The target is aspartate 1-decarboxylase from Bacteroidota: MLIQLLRTKIQQLVVSESSISYPGSIALPDELIEAAGLRLFELVHVNNATNGNRIITYVVRSKNEGLVTVNGAASKLFNKGDLIHVLAFGYFTEEDAVGFEPRIIYADAENRLIEAKTYAF

The starting binder is an antibody Fv: VH: EVQLVQSGAEVKKPGSSVKVSCKASGGSFNKYGYSWVRQAPGQGLEWMGGIVPRFGITNYAQKFQGRVTITADESTSTAYMELSSLRSEDTAVYYCARARRYLMSSDFGSWGQGTLVTVSS VL: NFMLTQPHSVSESPGKTVTISCTRSSGSIDDSLIYWYQQRPGSAPTTVIYRDNKRPSGVPDRFSGSIDSSSNSASLTISGLKTEDEADYYCQSRDFDVKSGVFGGGTKLTVL

Co-folded model of the target and the binder:
């Protein structure tokens, strides 16, 4: 049996820009993708802590350090300066779920890695 | 400017373990990721894994998962790689490398001098 | 999982230009950044190109990197070849699917 668990979360990202011109996605810096253990094109939930909006999209690379961009039609739910959280979920066998600890990554106001935990809320 | 100084050459028997050190000097140890890359005689470079010491985040190549352990000691500015259950094909030069940011698998700016590990009966 | 394929060897005369290719086997070369390392015999690698086309301080401007999306490849170009450029050259990229660093097989450059 597979159960769905939070696999990783990136907290406190600041939207650098939003662009309807690009395919739907969220662009994240390589440093955050690697620290969170995300894959390109991985499905993520993006919660807008500034206005309460939420989208489901997929991860792409940002071309610049510190640049976080919400792309596509969903970009209308996000403004420059909004504070967001990015969550990825996974399906685990019950065996793999035993002792699993999600990675929780925190970013500073420039979207740089500032803290990482494997278990704390 | 950073200099990465590795521990000396080792001769090991099959089935044993080796732990190689990499001391960083001249820079902020905690602002970067560190990687281990090996090179068997006459062969190319092979990434093994890496660590972000400040946060204790590690990633390992699938080939070495279960045999490699990468750790760091912030107080001595030293990264370590331990490889267990050694085989003759583990004979190689082991390099440490420092990334330019919190990255573990690429973007290496500095390399250690290498540590020869010879596995023979 | 992808592989990076390089020619096994290349040779060229001093003063000439050489290009070393690095072809990605699956997925797009544009999905991740490309890095190039030089390794002289008996020495540790050094970085000559990072993030596709940038040179570290101290690397001569005759070294350049480029990406060709249509052939799914990256290239290291060395102009004005010098005998000191004789070395092995490796490309590298991150494989985001397996969270791993992938090296090409390496290219031995001989300067005749």
């Amino acid at each position: 049996m597979l159960i769905q668990l939070l696999r990783t979360k990136i907290q406190q990202l600041v939207v650098s820009e939003s662009s309807i011109s690009y395919p739907g996605s969220i662009a994240l810096p390589d440093e955050l993708i690697e620290a969170a253990g995300l894959r390109l094109f991985e499905l993520v939930h993006v919660n807008n802590a500034t206005n309460g909006n939420r989208i489901i999209t997929y991860v792409v690379r940002s071309k610049n350090e510190g640049l976080v961009t919400v792309n596509g039609a969903a970009s209308k739910l996000f403004n420059k300066g909004d504070l967001i959280h990015v969550l990825a979920f996974g399906y685990f066998t019950e065996e793999d779920a035993v002792g699993f600890e999600p990675r929780i990554i925190y970013a500073d106001a420039e979207n740089r890695l500032i803290e990482a935990k494997t278990y704390a809320f | 400017e950073v200099q990465l100084v590795q521990s000396g050459a080792e001769v090991k028997k099959p089935g044993s373990s080796v732990k190689v050190s990499c001391k960083a000097s001249g820079g902020s140890f905690n602002k970067y990721g560190y990687s281990w890359v090996r090179q068997a005689p006459g062969q190319g470079l092979e990434w093994m894994g890496g660590i972000v010491p400040r946060f204790g985040i590690t990633n390992y190549a699938q080939k070495f998962q279960g045999r490699v352990t990468i750790t760091a000691d912030e107080s001595t500015s030293t990264a370590y790689m331990e490889l267990s259950s050694l085989r003759s094909e583990d004979t190689a030069v082991y390099y440490c490398a420092r990334a330019r940011r919190y990255l573990m698998s690429s973007d290496f700016g500095s390399w250690g001098q290498g540590t020869l590990v010879t596995v023979s009966s | 999982n992808f592989m990076l394929t390089q020619p096994h060897s290349v040779s060229e005369s001093p003063g000439k230009t050489v290009t070393i290719s690095c072809t990605r086997s699956s997925g797009s070369i544009d999905d991740s950044l490309i890095y190039w390392y030089q390794q002289r015999p008996g020495s540790a690698p050094t970085t000559v190109i990072y993030r596709d086309n940038k040179r570290p301080s101290g690397v001569p401007d005759r070294f350049s990197g480029s990406i060709d999306s249509s052939s799914n490849s990256a290239s290291l170009t060395i102009s004005g070849l010098k005998t000191e450029d004789e070395a092995d050259y490796y490309c590298q990229s991150r494989d985001f699917d397996v969270k791993s660093g992938v090296f090409g097989g390496g290219t031995k450059l001989t300067v005749l």

The site includes a helix bearing acidic Asp30, Glu31 and Glu34, a loop from Gly37 to Leu40, a polar stretch from Arg61 to Glu65, and a partly hydrophobic patch around Arg103, Ile105 and Arg112 to Ala116. Binder residues are marked VH or VL, and unmarked residues belong to the target. Numbering is sequential along each chain and follows no antibody scheme.

All structures and effects on binding here are computational predictions, not measurements. Each design is made from and compared with the incumbent, the best design so far.

## Design 1: VL F96Y + VL K99H

Q: In CDR-L3, VL Phe96 rests against Ile33, Leu40 and Arg61, while VL Lys99 hydrogen-bonds to the Gly37 backbone, close to Arg7 and Arg39. What do tyrosine and histidine do here?

A: Together they are expected to enhance affinity greatly, and both carry forward. VL Tyr96 keeps the ring's contacts and adds a hydrogen bond to Asp30. VL His99 retains the Gly37 bond and touches Leu38. The added hydroxyl and reduced charge repulsion may both help, but their shares cannot be separated.

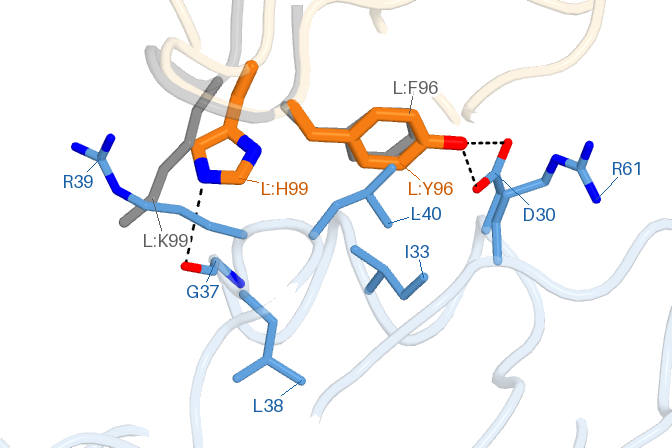
VL F96Y + VL K99H near Asp30, Gly37 and Leu40, with old side chains gray, new ones orange and target residues blue. Only one of the repeated predictions is pictured each time, with dashes for its possible hydrogen bonds; some don't hold up in repeat predictions, and the text doesn't count them.

## Design 2: VH S105N

Q: VH Ser105 hydrogen-bonds to Glu34 through both backbone and side chain. How does asparagine compare?

A: Predicted affinity is essentially unchanged, so the incumbent stays. VH Asn105 makes only the side-chain bond, which suggests that either small polar residue can serve.

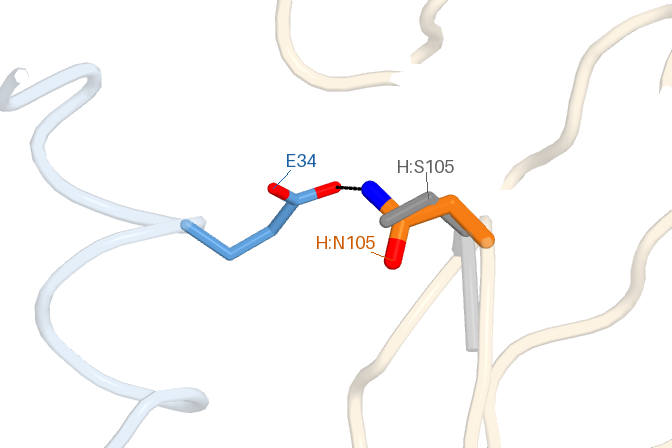
VH S105N beside target Glu34.

## Design 3: VH L103R + VL D52P

Q: VH Leu103 lies along Asp30, Glu31 and Glu34, and VL Asp52 forms a salt bridge with Lys63. What happens with arginine and proline?

A: The complex is predicted to be about as stable as before, and neither change is kept. VH Arg103 forms salt bridges with Asp30 and Glu65 but leaves Glu31 and Glu34, while VL Pro52 has no lasting target contact. Gains and losses may cancel.

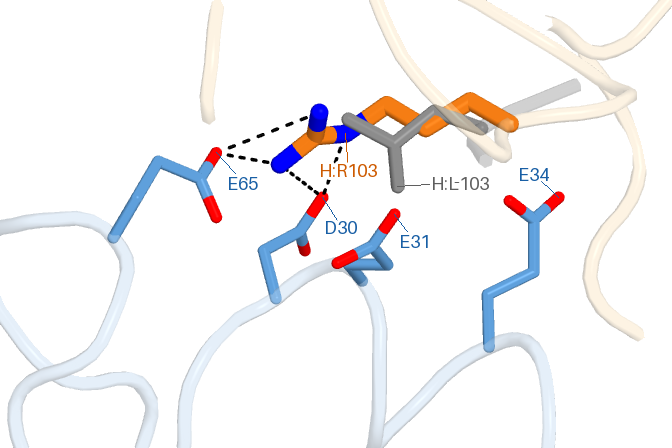
VH L103R among target Asp30, Glu31, Glu34 and Glu65.

## Design 4: VH Y102F + VL Y96I

Q: VH Tyr102 touches Glu31 and Leu113. VL Tyr96 bonds to Asp30 and meets Ile33, Leu40 and Arg61. What if they become phenylalanine and isoleucine?

A: The pair is predicted to destabilize the complex severely, and the incumbent stands. VH Phe102 preserves its predecessor's contacts, including a backbone bond to Glu31. VL Ile96 reaches only Arg39 and Leu40, making it the likelier cause.

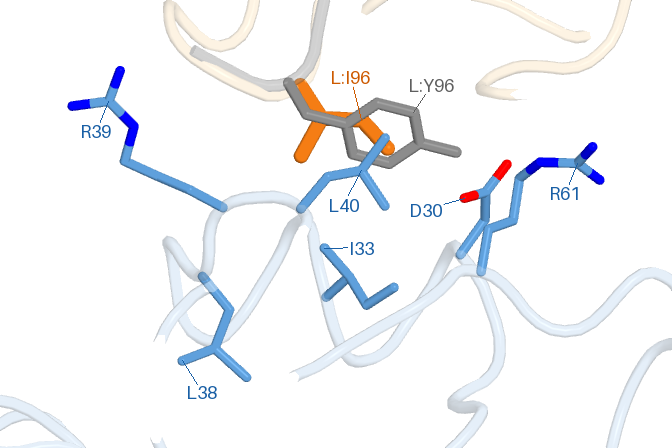
VL Y96I with target Asp30, Ile33, Arg39, Leu40 and Arg61.

## Design 5: VL Y96V

Q: VL Tyr96 spans the space between Asp30, Ile33, Leu40 and Arg61. How does valine fare as the only change?

A: It is expected to reduce affinity sharply, so tyrosine remains. VL Val96 touches just Arg39 and Leu40, and VL Arg94 loses its salt bridge to Glu34. A short, branched side chain apparently cannot fill this space, and it offers Asp30 no hydrogen bond.

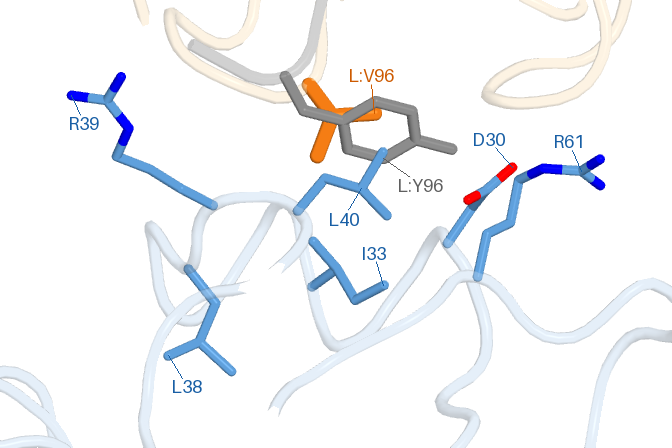
VL Y96V with target Asp30, Ile33, Arg39, Leu40 and Arg61.

## Design 6: VL R51F

Q: VL Arg51 in CDR-L2 lies against Glu65 and forms a salt bridge with it. What does phenylalanine do in its place?

A: The change is predicted to stabilize the complex and joins the incumbent. VL Phe51 lies across Lys63, Asn64 and Glu65. Meanwhile, VH Arg100 pairs with Glu65, and VL Lys54 hydrogen-bonds to Asn64. The ring probably covers the loop more broadly while another arginine satisfies the charge.

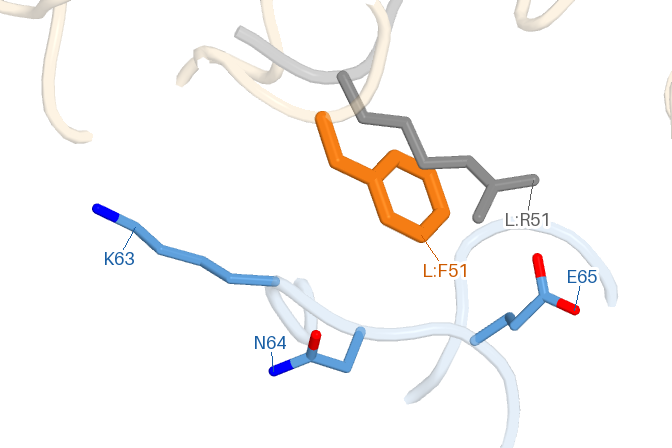
VL R51F against target Lys63, Asn64 and Glu65.

## Design 7: VH I57W + VL S32G

Q: VH Ile57 in CDR-H2 only grazes Ala116, and VL Ser32 makes a backbone hydrogen bond to Arg61. What follows from tryptophan and glycine?

A: This combination is expected to enhance affinity and becomes the incumbent. VH Trp57 spreads over Ala35, Arg103, Ile105, Leu113 and Ala116, and VH Arg54 gains a salt bridge to Glu115. VL Gly32 merely brushes Arg61. Burial of the large indole is the plausible explanation, although the two changes are not tested separately.

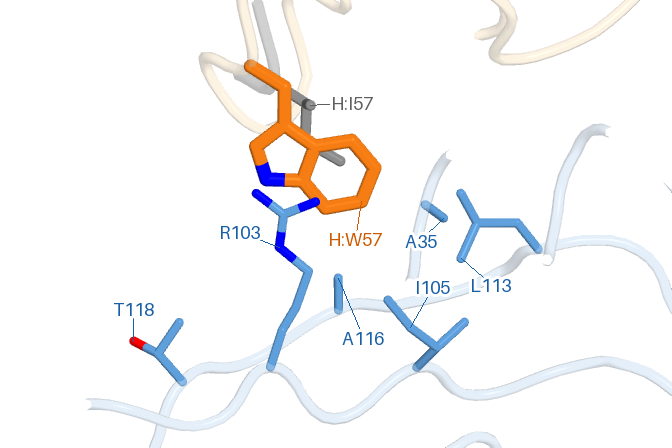
VH I57W with target Ala35, Arg103, Ile105, Leu113 and Ala116.

## Design 8: VH W57L + VH M104K

Q: VH Trp57 covers the patch around Ile105 and Leu113, while VH Met104 touches Glu34 and bonds to it through the backbone. How do leucine and lysine compare?

A: They are expected to reduce affinity and are set aside. VH Lys104 adds a salt bridge to Glu34, but VH Leu57 contacts only Ala35, and VH Arg54 lets go of Ile114 and Glu115. The new charge pair seems unable to offset those losses.

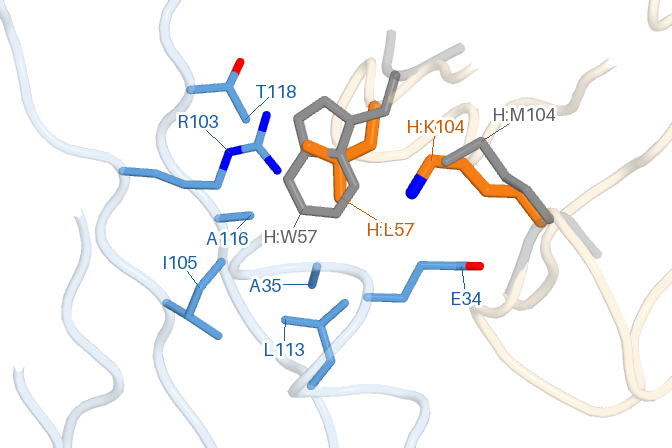
VH W57L + VH M104K near target Glu34, Ala35, Ile105 and Leu113.

## Design 9: VL D30S + VL Y35P

Q: The backbone of VL Asp30 bonds to Arg61, and VL Tyr35 lightly touches the target's Asp30. What is the effect of serine and proline?

A: These changes are predicted to destabilize the complex, so neither is adopted. VL Ser30 keeps the backbone bond, and VL Pro35 makes no persistent contact. Those local differences explain little. Proline may disturb the binder's own structure, and elsewhere VH Arg101 trades its Glu65 salt bridge for one with Glu31.

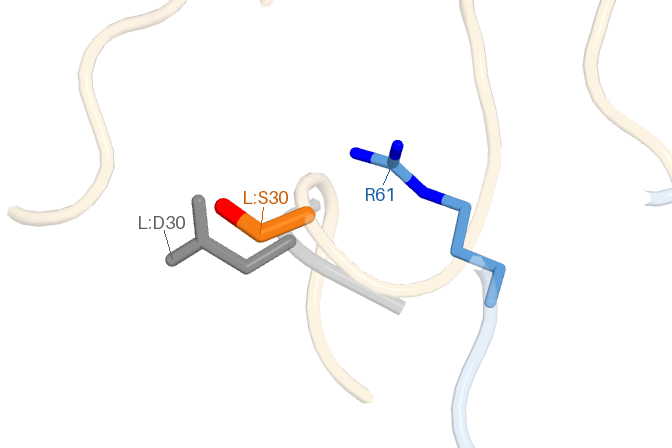
VL D30S beside target Arg61.

## Design 10: VL D97Y

Q: VL Asp97 sits against Arg39 in a salt bridge. What if it becomes tyrosine?

A: Expected affinity holds about level, and the incumbent keeps aspartate. VL Tyr97 still leans on Arg39 and makes a backbone hydrogen bond to it, which may compensate for the missing charge pair.

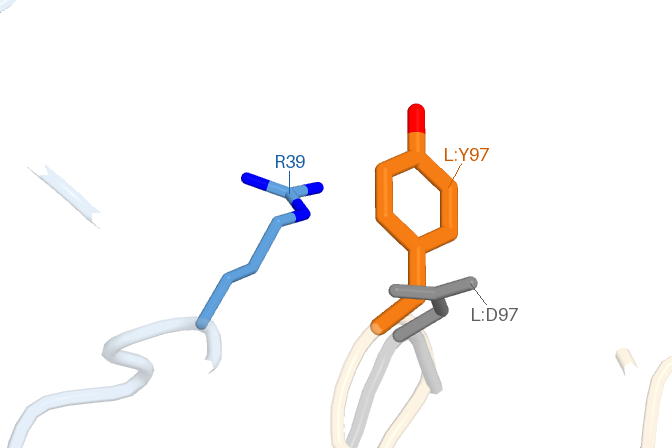
VL D97Y beside target Arg39.

## Design 11: VH W57L + VH Y102G

Q: VH Trp57 reaches from Ala35 across to Ala116. VH Tyr102 contacts Leu113 and Glu31, with a backbone bond to the latter. How do leucine and glycine fare?

A: The pair is expected to reduce affinity, leaving the incumbent in place. VH Leu57 retains only Ala35 and Ala116, and VH Gly102 hardly reaches Glu31 and Glu34. Both positions lose Leu113, so the removal of either ring could contribute.

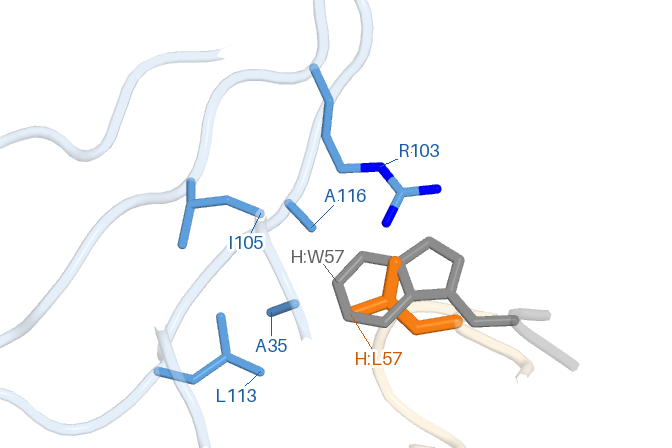
VH W57L with target Ala35, Arg103, Ile105, Leu113 and Ala116.

## Design 12: VH F55R

Q: VH Phe55 rests on Leu113, Glu115 and Ala116. What does arginine do next to this glutamate?

A: It is predicted to destabilize the complex greatly and is not kept. VH Arg55 touches Glu115 without forming a salt bridge and hydrogen-bonds to the Ala116 backbone. VH Arg54 loses its own bridge to Glu115, and VH Trp57 loses Leu113. The phenyl ring likely supplies hydrophobic contact and helps position its neighbors.

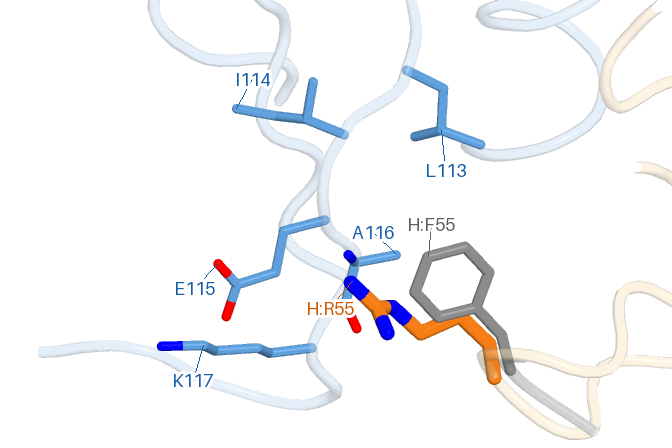
VH F55R along target Leu113 to Lys117.

## Design 13: VH F55I + VL Y35F

Q: VH Phe55 meets Leu113, Glu115 and Ala116, while VL Tyr35 skims the target's Asp30. What about isoleucine and phenylalanine, respectively?

A: Together they are expected to reduce affinity steeply, and the incumbent holds. VH Ile55 touches only Ala116, and VL Phe35 has no stable contact. VH Arg54 and VH Trp57 suffer the same losses as in design 12. This suggests that hydrophobicity alone is insufficient at VH position 55, though the VL change may contribute.

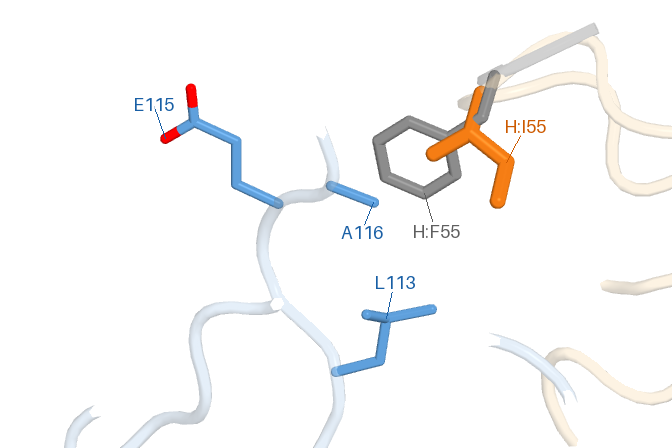
VH F55I with target Leu113, Glu115 and Ala116.

## Design 14: VL F51Y

Q: In the incumbent, VL Phe51 lies against Asn64 and Glu65. What does adding a hydroxyl do?

A: Predicted stability stays much the same, so phenylalanine remains. VL Tyr51 keeps both contacts and hydrogen-bonds to Glu65. That bond may do little more than replace bonds to water.

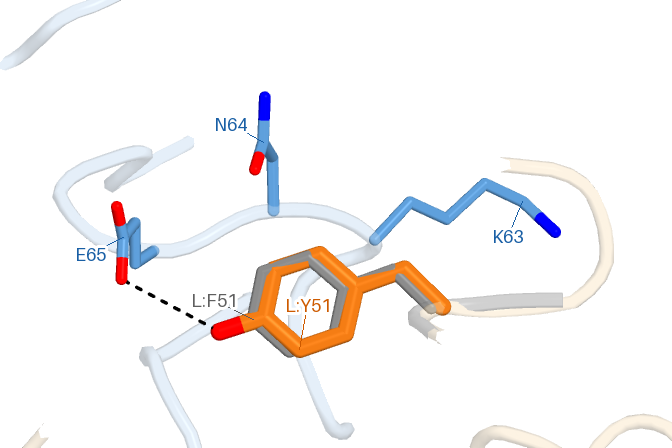
VL F51Y against target Lys63, Asn64 and Glu65.

## The overall best design

Design 7 ranks highest, carrying VH I57W + VL S32G + VL R51F + VL F96Y + VL K99H. These changes are expected to enhance affinity greatly over the start, and the interface is modelled with confidence.

Its sequences are: VH: EVQLVQSGAEVKKPGSSVKVSCKASGGSFNKYGYSWVRQAPGQGLEWMGGIVPRFGWTNYAQKFQGRVTITADESTSTAYMELSSLRSEDTAVYYCARARRYLMSSDFGSWGQGTLVTVSS VL: NFMLTQPHSVSESPGKTVTISCTRSSGSIDDGLIYWYQQRPGSAPTTVIYFDNKRPSGVPDRFSGSIDSSSNSASLTISGLKTEDEADYYCQSRDYDVHSGVFGGGTKLTVL

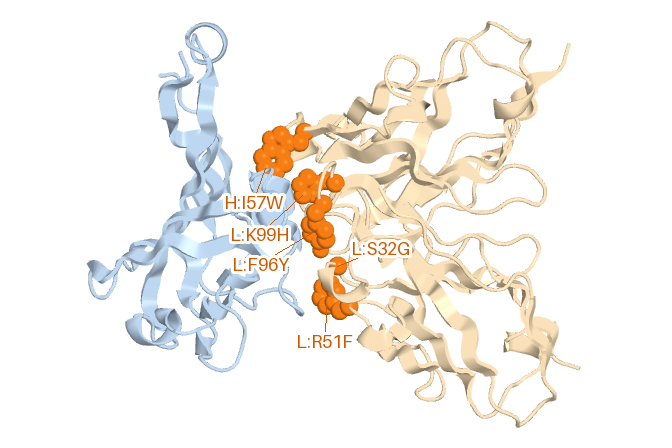
The final complex, with the target pale blue, the binder pale orange and side chains that differ from the start as orange spheres.

## What this target wants

The predictions favor aromatic side chains in three regions. At VL position 96, tyrosine fits among Ile33, Leu40 and Arg61 while bonding to Asp30. At VH positions 55 and 57, phenylalanine and tryptophan cover the patch around Leu113 and Ala116. At VL position 51, either phenylalanine or tyrosine suits the loop at Asn64 and Glu65.

Around them, VH Tyr102, VH Leu103 and VH Met104 line the acidic helix, VL Arg94 pairs with Asp30 and Glu34, and VH Arg100 and VH Arg101 pair with Glu65. The models tolerate asparagine at VH position 105 and tyrosine at VL position 97.

The predictions argue against replacing the rings at VL position 96 or VH positions 55 and 57 with smaller aliphatic residues, and against arginine at VH position 55. Glycine at VH position 102 and proline at VL position 35 are also suspect. Of these changes, only VL Y96V and VH F55R are tested alone. Across the series, an added salt bridge or hydrogen bond does not reliably raise predicted affinity, particularly when the same design gives up a well-seated ring.